Client: Which surface does my antibody Fv cover on its target, a halobacterial output domain-containing protein from Haloarcula?

Target: MSKSNRRSTDGGSSPPMNVTRKQFDWSETRPSAAVTEHISAITGREQTAFAPLYETIDPEALDSLIDSSDRSTPVSISFEYAGHSVTVRSDGELVVKAPSASIGR

Starting design: VH: QVQLQQWGAGLLKPSETLSLTCAVYGGSFSNYLYSWIRQPPGKGLEWIGEIDDGGSTNYNPSLKSRVTMSVDTSKNQFSLKVSSVTAADTAVYFCALASEESVILTVWGKGTTVTVSS VL: QSVLTQPPSASGTPGQRVSISCSGSSSKIGSYFVWWYQQLPGTAPKLLIFGNDLRPSGVPDRFSGSKSGTSASLAISGLRSEDEADYYCAAGDGSSGGEVFGTGTKVTVL

Folding the sequences together gives this model.
Amino acid sequence: MSKSNRRSTDGGSSPPMNVTRKQFDWSETRPSAAVTEHISAITGREQTAFAPLYETIDPEALDSLIDSSDRSTPVSISFEYAGHSVTVRSDGELVVKAPSASIGR
Amino acid sequence: QVQLQQWGAGLLKPSETLSLTCAVYGGSFSNYLYSWIRQPPGKGLEWIGEIDDGGSTNYNPSLKSRVTMSVDTSKNQFSLKVSSVTAADTAVYFCALASEESVILTVWGKGTTVTVSS
Amino acid sequence: QSVLTQPPSASGTPGQRVSISCSGSSSKIGSYFVWWYQQLPGTAPKLLIFGNDLRPSGVPDRFSGSKSGTSASLAISGLRSEDEADYYCAAGDGSSGGEVFGTGTKVTVL
């Protein structure tokens, strides 16, 4: 199955079930691991079905930025991964927007 | 929201080819996995296969030799053919969609009853 | 080949809690994430739970899911007559790349 190789450039909003929010304790779970695990949960695909996260964003850099932000300045990091819009917030929230339908033209 | 309408011949004789079509309505057509699922009378769900926008297919191994799926993006339609049918192919056939990056079926057609006479 | 086994039936009276198990018979159950469909009599299946325990918008919170190891569970609390339906768990088939459905559970409200 080669669908994971498609670019995630198609736009458009999706119904409410296409946006998920999950709260994490970043002291117990690395943000990079949470991203890949959550994408697998909402898609039903194994993590190995997707290109490795490091091809999109440095996982250690992501983890370090969230960890170093501590409590004085909120940080939000957003990127596209596995066809999804991903936002990691230093307050523990992970927001993932699933691909929306498009004509693909 | 996205909706599916499906149609095709509902009564077949053994050895004929089952042919069903599903049209996608109510939004943009693209970036889905297009799936067919069947349910024999009084029994559970059986996944038949899926096809993407580019025509790449993945079929249930137990049915693969008899199944052909196709997509027509210009008509927002996808189709199922099952060759050499027998009474064991009698079922309600559903079309369904998952978003391209998912295998979870979020939109389902209403089903088409197909009966293969013995 | 992967098989998701469910009890063939479950029942309860209005207001009770009913649980449906879903267990894998193979280590090749793909993502280890389970989702659930509800099929009301004479209708198509509808997504009820995904990602083991997430509810799509519009699904009442009396439906909940959980997973431990290779076993998953759907619980219906505050059982209502409209919950009388067939319920199917599902998972990705890591070997074939497709979807595997559970054997199905008929829930009867007494």

Consultant: It covers the target's helix from E37 to T43, the following loop residues G44 and R45, and nearby M17, T20 and H84. Numbering is sequential along each chain. All structures and outcomes here are computed predictions, not assay measurements.

Client: Heavy-chain S102A: good idea or bad idea for binding?

Consultant: Bad idea; predicted binding drops. This CDR-H3 serine hydrogen-bonds to the backbone of target T43. Alanine still touches T43 and gains a backbone hydrogen bond to target R45 in a shifted pose, but the missing hydroxyl probably costs more.

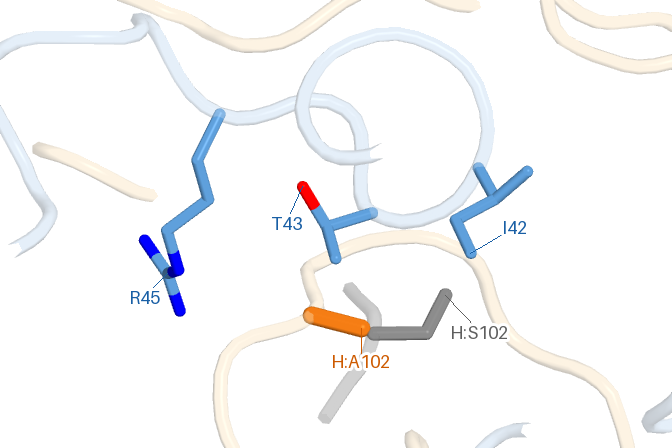
Heavy-chain S102A, with the old side chain gray, the new one orange, and target I42, T43 and R45 blue. These views use one predicted model apiece and draw its polar contacts as dashes; the text goes by what most predictions agree on, which may be fewer bonds.

Client: Is heavy-chain S99Y likely to be harmful to binding?

Consultant: No, it is predicted to help. The CDR-H3 serine has no lasting contact, whereas tyrosine reaches target P15 as the pose adjusts. Aromatic rings pack well against proline, which may explain the gain. This variant becomes the current lead.

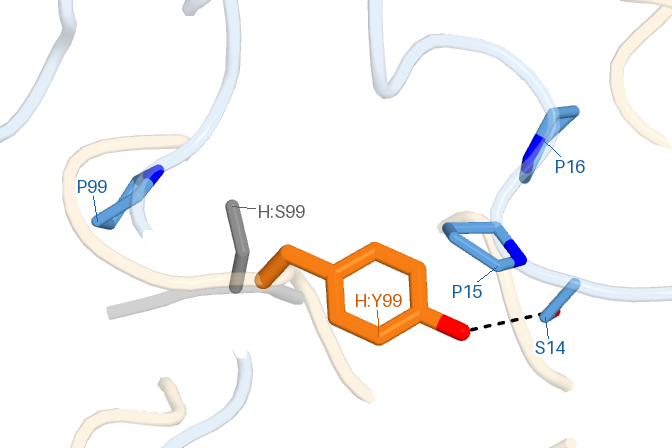
Heavy-chain S99Y with target S14, P15, P16 and P99.

Client: Hypothetically, would light-chain G92E make binding worse or better?

Consultant: Neither, in the model. The CDR-L3 glycine has no steady partner, while glutamate forms a salt bridge with target R45 and a hydrogen bond to the backbone of target E46. Losses elsewhere, including heavy-chain V103 against R45, may cancel the benefit.

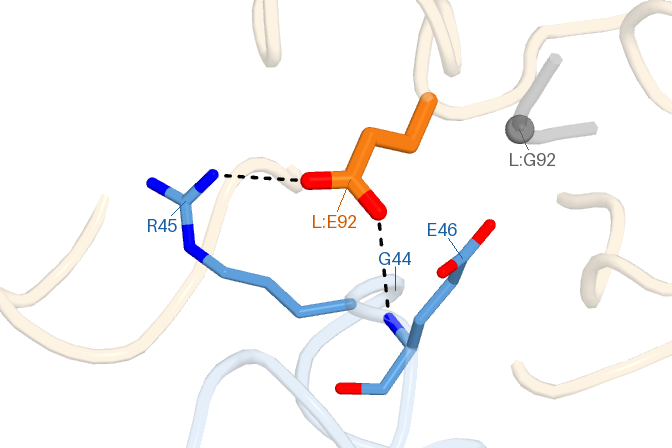
Light-chain G92E with target G44, R45 and E46.

Client: Is binding worse or better with heavy-chain N31G plus light-chain Y32A?

Consultant: Better, by prediction, and both join the current lead. In CDR-H1, glycine gives up a glancing contact with target S102. In CDR-L1, alanine loses tyrosine's hydrogen bond and packing with target E46. These losses don't explain the gain, and neither mutation can be credited alone.

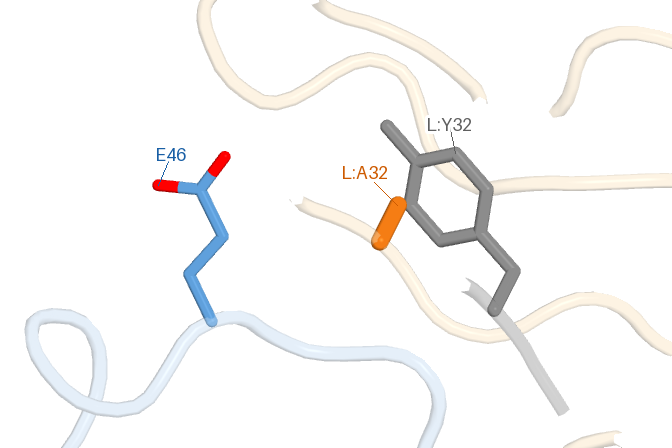
Light-chain Y32A with target E46.

Client: If heavy-chain E101F were the only difference from the current lead, would binding remain the same?

Consultant: Yes, it is expected to stay about level. The CDR-H3 glutamate forms a salt bridge with target R45 and touches target A82 and H84. Phenylalanine bonds to R45 through its backbone and lies against target F50, A82, G83 and P99. Added packing seems to offset the lost charge pair, and glutamate stays.

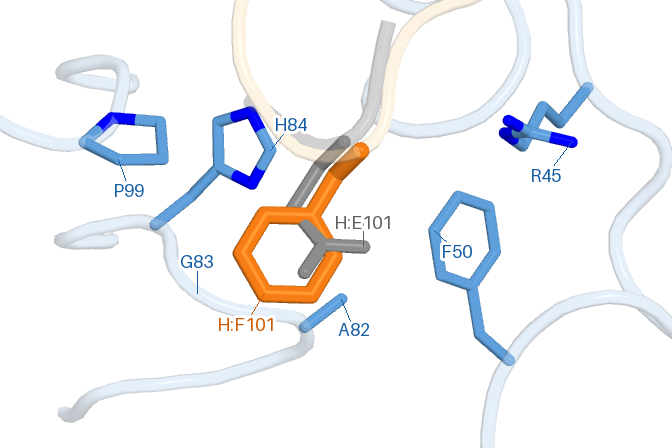
Heavy-chain E101F with target R45, F50, A82, G83, H84 and P99.

Client: Heavy-chain S28D with heavy-chain I104Y: good idea or bad?

Consultant: Bad; computed binding falls sharply. S28D removes only faint CDR-H1 contacts with target S102 and I103. In CDR-H3, I104 rests on target M17, T43 and G44. Tyrosine adds hydrogen bonds to the target backbone at A41 and G44, but the pose moves and heavy-chain S102 loses hold of T43. The ring may be too bulky, though neither mutation is isolated.

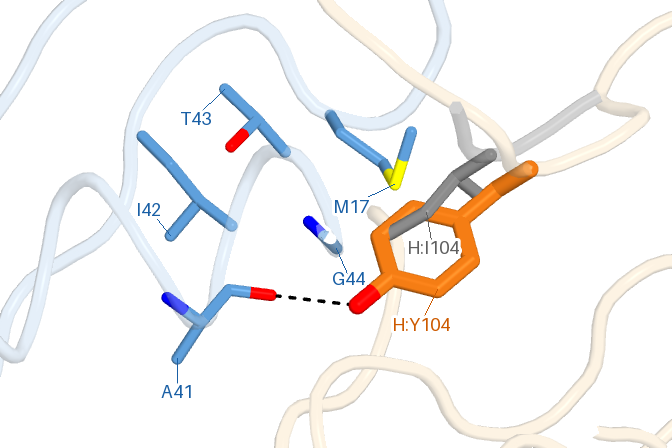
Heavy-chain I104Y with target M17 and A41 through G44.

Client: Is heavy-chain Y99S with light-chain F33N likely to be harmful?

Consultant: No, the prediction is neutral. Serine gives up tyrosine's contacts with target P15 and A101. In CDR-L1, phenylalanine lies against target S40 and A41; asparagine keeps the A41 contact and hydrogen-bonds to S40 in an altered pose. One mutation may compensate for the other, and neither is kept.

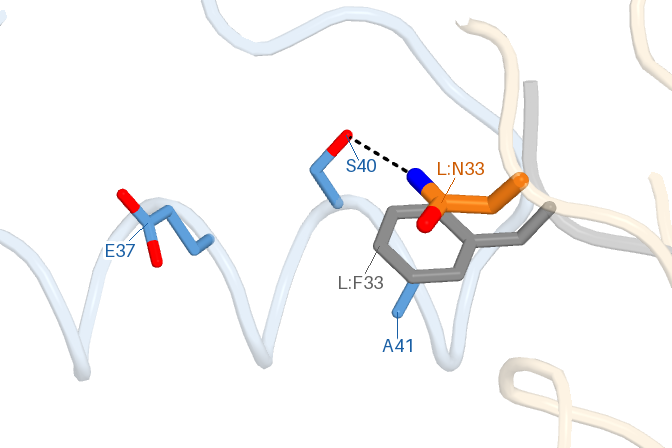
Light-chain F33N with target E37, S40 and A41.

Client: Would heavy-chain I104S plus light-chain F33E make binding worse or better?

Consultant: Far worse, as modelled. The isoleucine covers target M17, T43 and G44, and the phenylalanine target S40 and A41. The variant cannot be placed reliably, so its contacts are unknown. Removing two hydrophobic side chains, while adding negative charge near target E37, is a plausible cause.

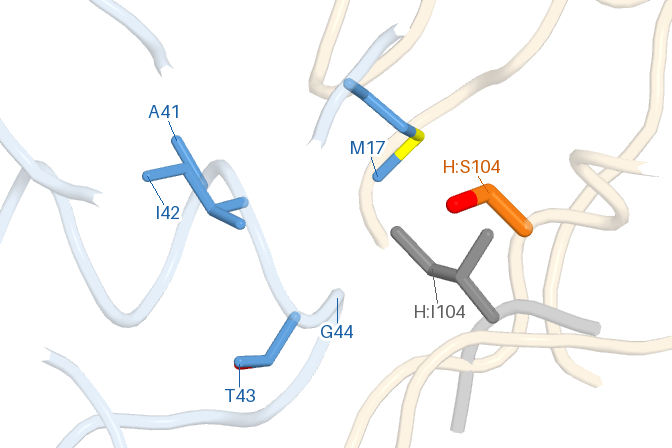
Heavy-chain I104S with target M17 and A41 through G44.

Client: Is binding worse or better with light-chain P56M?

Consultant: Neither; predicted binding is essentially unchanged. This CDR-L2 position trades target P16 for M17, and light-chain S57 loses its backbone hydrogen bond to P16. One nonpolar contact apparently serves about as well as the other, and proline stays.

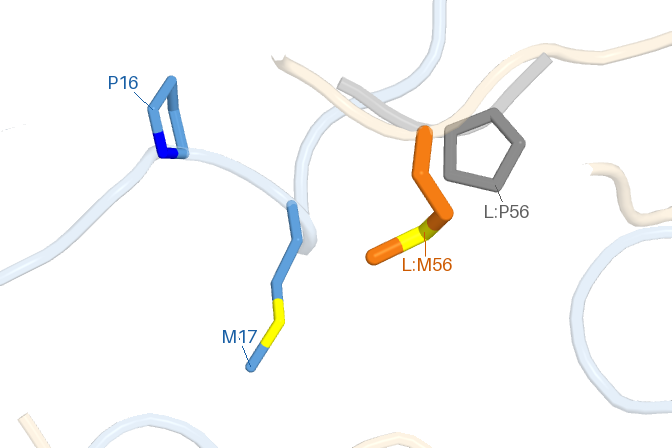
Light-chain P56M with target P16 and M17.

Client: With heavy-chain Y32W as the only change, would binding remain the same?

Consultant: No, it is predicted to increase. The CDR-H1 tyrosine touches target A101, while tryptophan spans target A101 and S102. Heavy-chain Y99 also leaves target P15 and gains target H84 and S102. The broader ring probably helps both loops settle against this helical patch. This becomes the current lead.

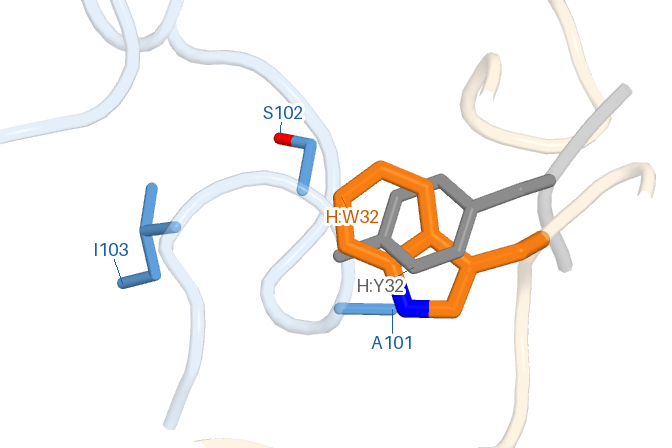
Heavy-chain Y32W with target A101, S102 and I103.

Client: Heavy-chain S102R: good idea or bad?

Consultant: Bad; modelled binding drops steeply. Serine's hydrogen bonds to target T43 and R45 give way to arginine's with target M17 and H84. The binder shifts, and heavy-chain Y99 loses its grip on H84. Arginine seems too long for this site.

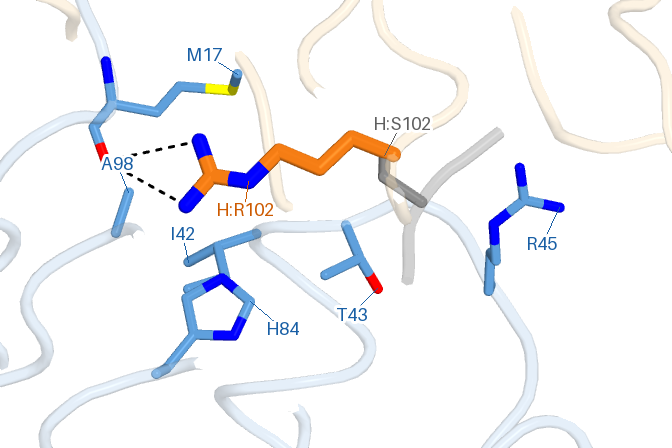
Heavy-chain S102R with target M17, T43, R45 and H84.

Client: Is heavy-chain Y99D likely to be harmful?

Consultant: Yes, the predicted harm is large. Tyrosine now nestles among target M17, H84, A98, P99 and S102, hydrogen-bonding to H84. Aspartate only grazes A98 in a changed pose. A short, charged side chain probably suits this partly nonpolar patch poorly.

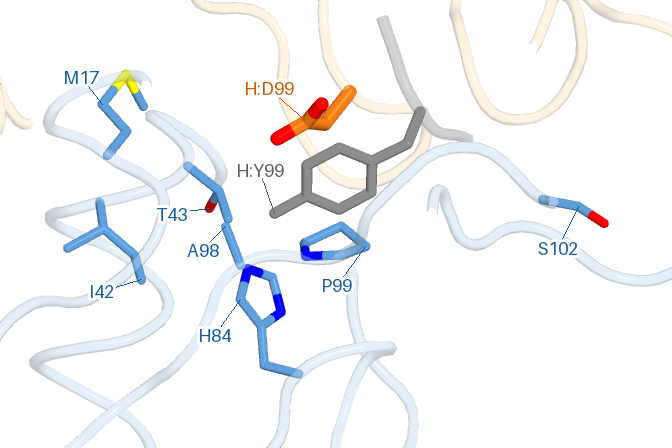
Heavy-chain Y99D with target M17, H84, A98, P99 and S102.

Client: Would heavy-chain Y99D together with heavy-chain S102A make binding worse or better?

Consultant: Far worse than the current lead, by prediction. Aspartate hydrogen-bonds to target S100 but lacks the ring's packing, and alanine loses the hydrogen bond to target T43. The repositioned binder gains a salt bridge from heavy-chain E50 to target R45, apparently too little to rescue two separately unfavorable mutations.

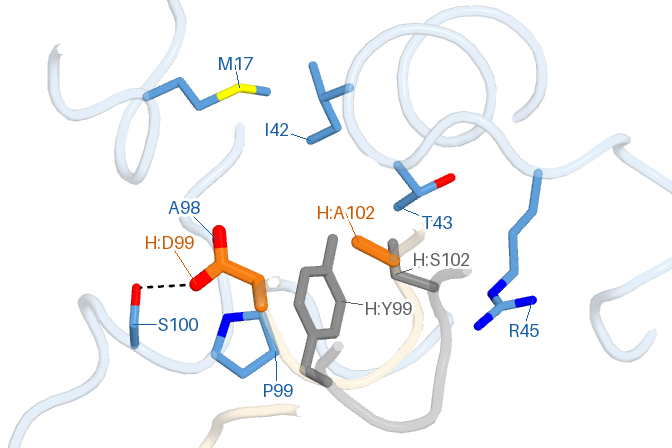
Heavy-chain Y99D and S102A with target T43, R45, A98, P99 and S100.

Client: Is binding worse or better with heavy-chain S102F plus light-chain F33M?

Consultant: Much worse in the model, with no dependable pose to read new contacts from. Phenylalanine lacks serine's hydroxyl for target T43, and methionine replaces a ring lying on target E37, S40 and A41. The other heavy-chain S102 variants make that position the likelier cause, but this pair can't settle it.

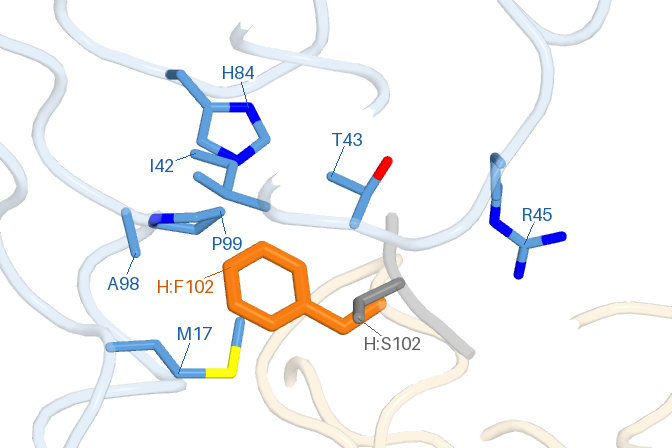
Heavy-chain S102F, laid onto the earlier design's pose, with target M17, T43, R45 and H84.

Client: If light-chain A32K were the only difference, would binding remain the same?

Consultant: Yes, computed binding holds about steady. Alanine has no stable contact, and lysine merely brushes target E37, probably too loosely for the opposite charges to matter. Alanine stays.

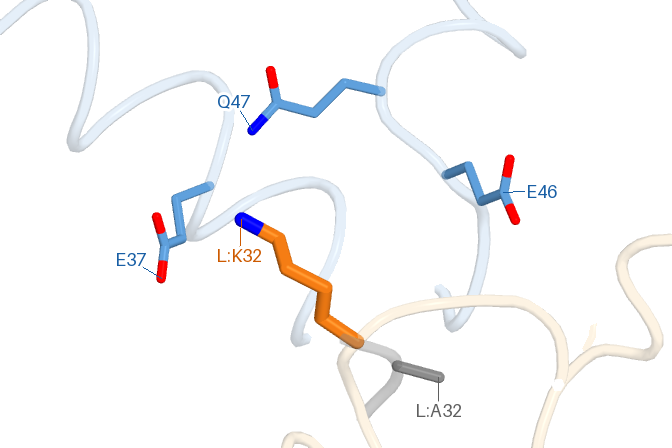
Light-chain A32K with target E37, E46 and Q47.

Client: Which variant ranks highest overall?

Consultant: The one carrying heavy-chain N31G, Y32W and S99Y with light-chain Y32A, predicted to bind far better than the start.

Its sequence: VH: QVQLQQWGAGLLKPSETLSLTCAVYGGSFSGWLYSWIRQPPGKGLEWIGEIDDGGSTNYNPSLKSRVTMSVDTSKNQFSLKVSSVTAADTAVYFCALAYEESVILTVWGKGTTVTVSS VL: QSVLTQPPSASGTPGQRVSISCSGSSSKIGSAFVWWYQQLPGTAPKLLIFGNDLRPSGVPDRFSGSKSGTSASLAISGLRSEDEADYYCAAGDGSSGGEVFGTGTKVTVL

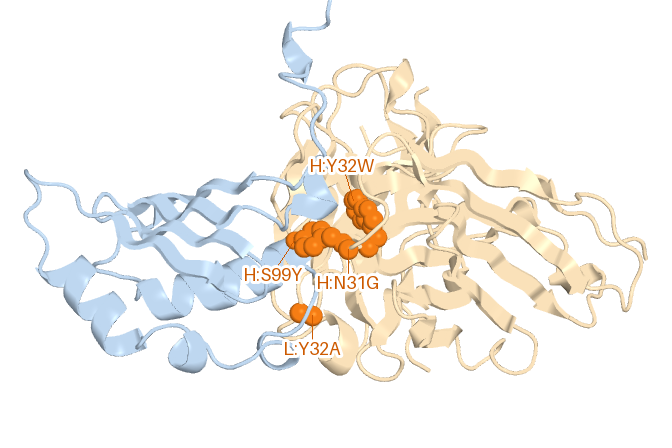
The final complex, with the target pale blue, the binder pale orange, and side chains that differ from the start as orange spheres.

Client: So what does this target want from a binder?

Consultant: The predictions favor a close fit where the target's helix ends, from A41 to R45. Heavy-chain S102 supplies a small hydroxyl for the T43 backbone, heavy-chain V103 and light-chain G51 pair backbones with target T43 and A41 respectively, and heavy-chain I104 adds compact hydrophobic packing. Light-chain F33, W35 and F50 surround them with aromatic rings.

They also favor large aromatics on the neighboring patch: tyrosine at heavy-chain 99 against target M17, H84 and P99, and tryptophan at heavy-chain 32 against target A101 and S102. Heavy-chain 101 and light-chain 32, 56 and 92 appear more tolerant.

They argue against replacing heavy-chain S102 or putting aspartate at heavy-chain 99. Changing heavy-chain I104 also looks risky, although that evidence comes only from paired mutations. An extra salt bridge or hydrogen bond is no guarantee of better predicted binding, especially when the existing fit is disturbed.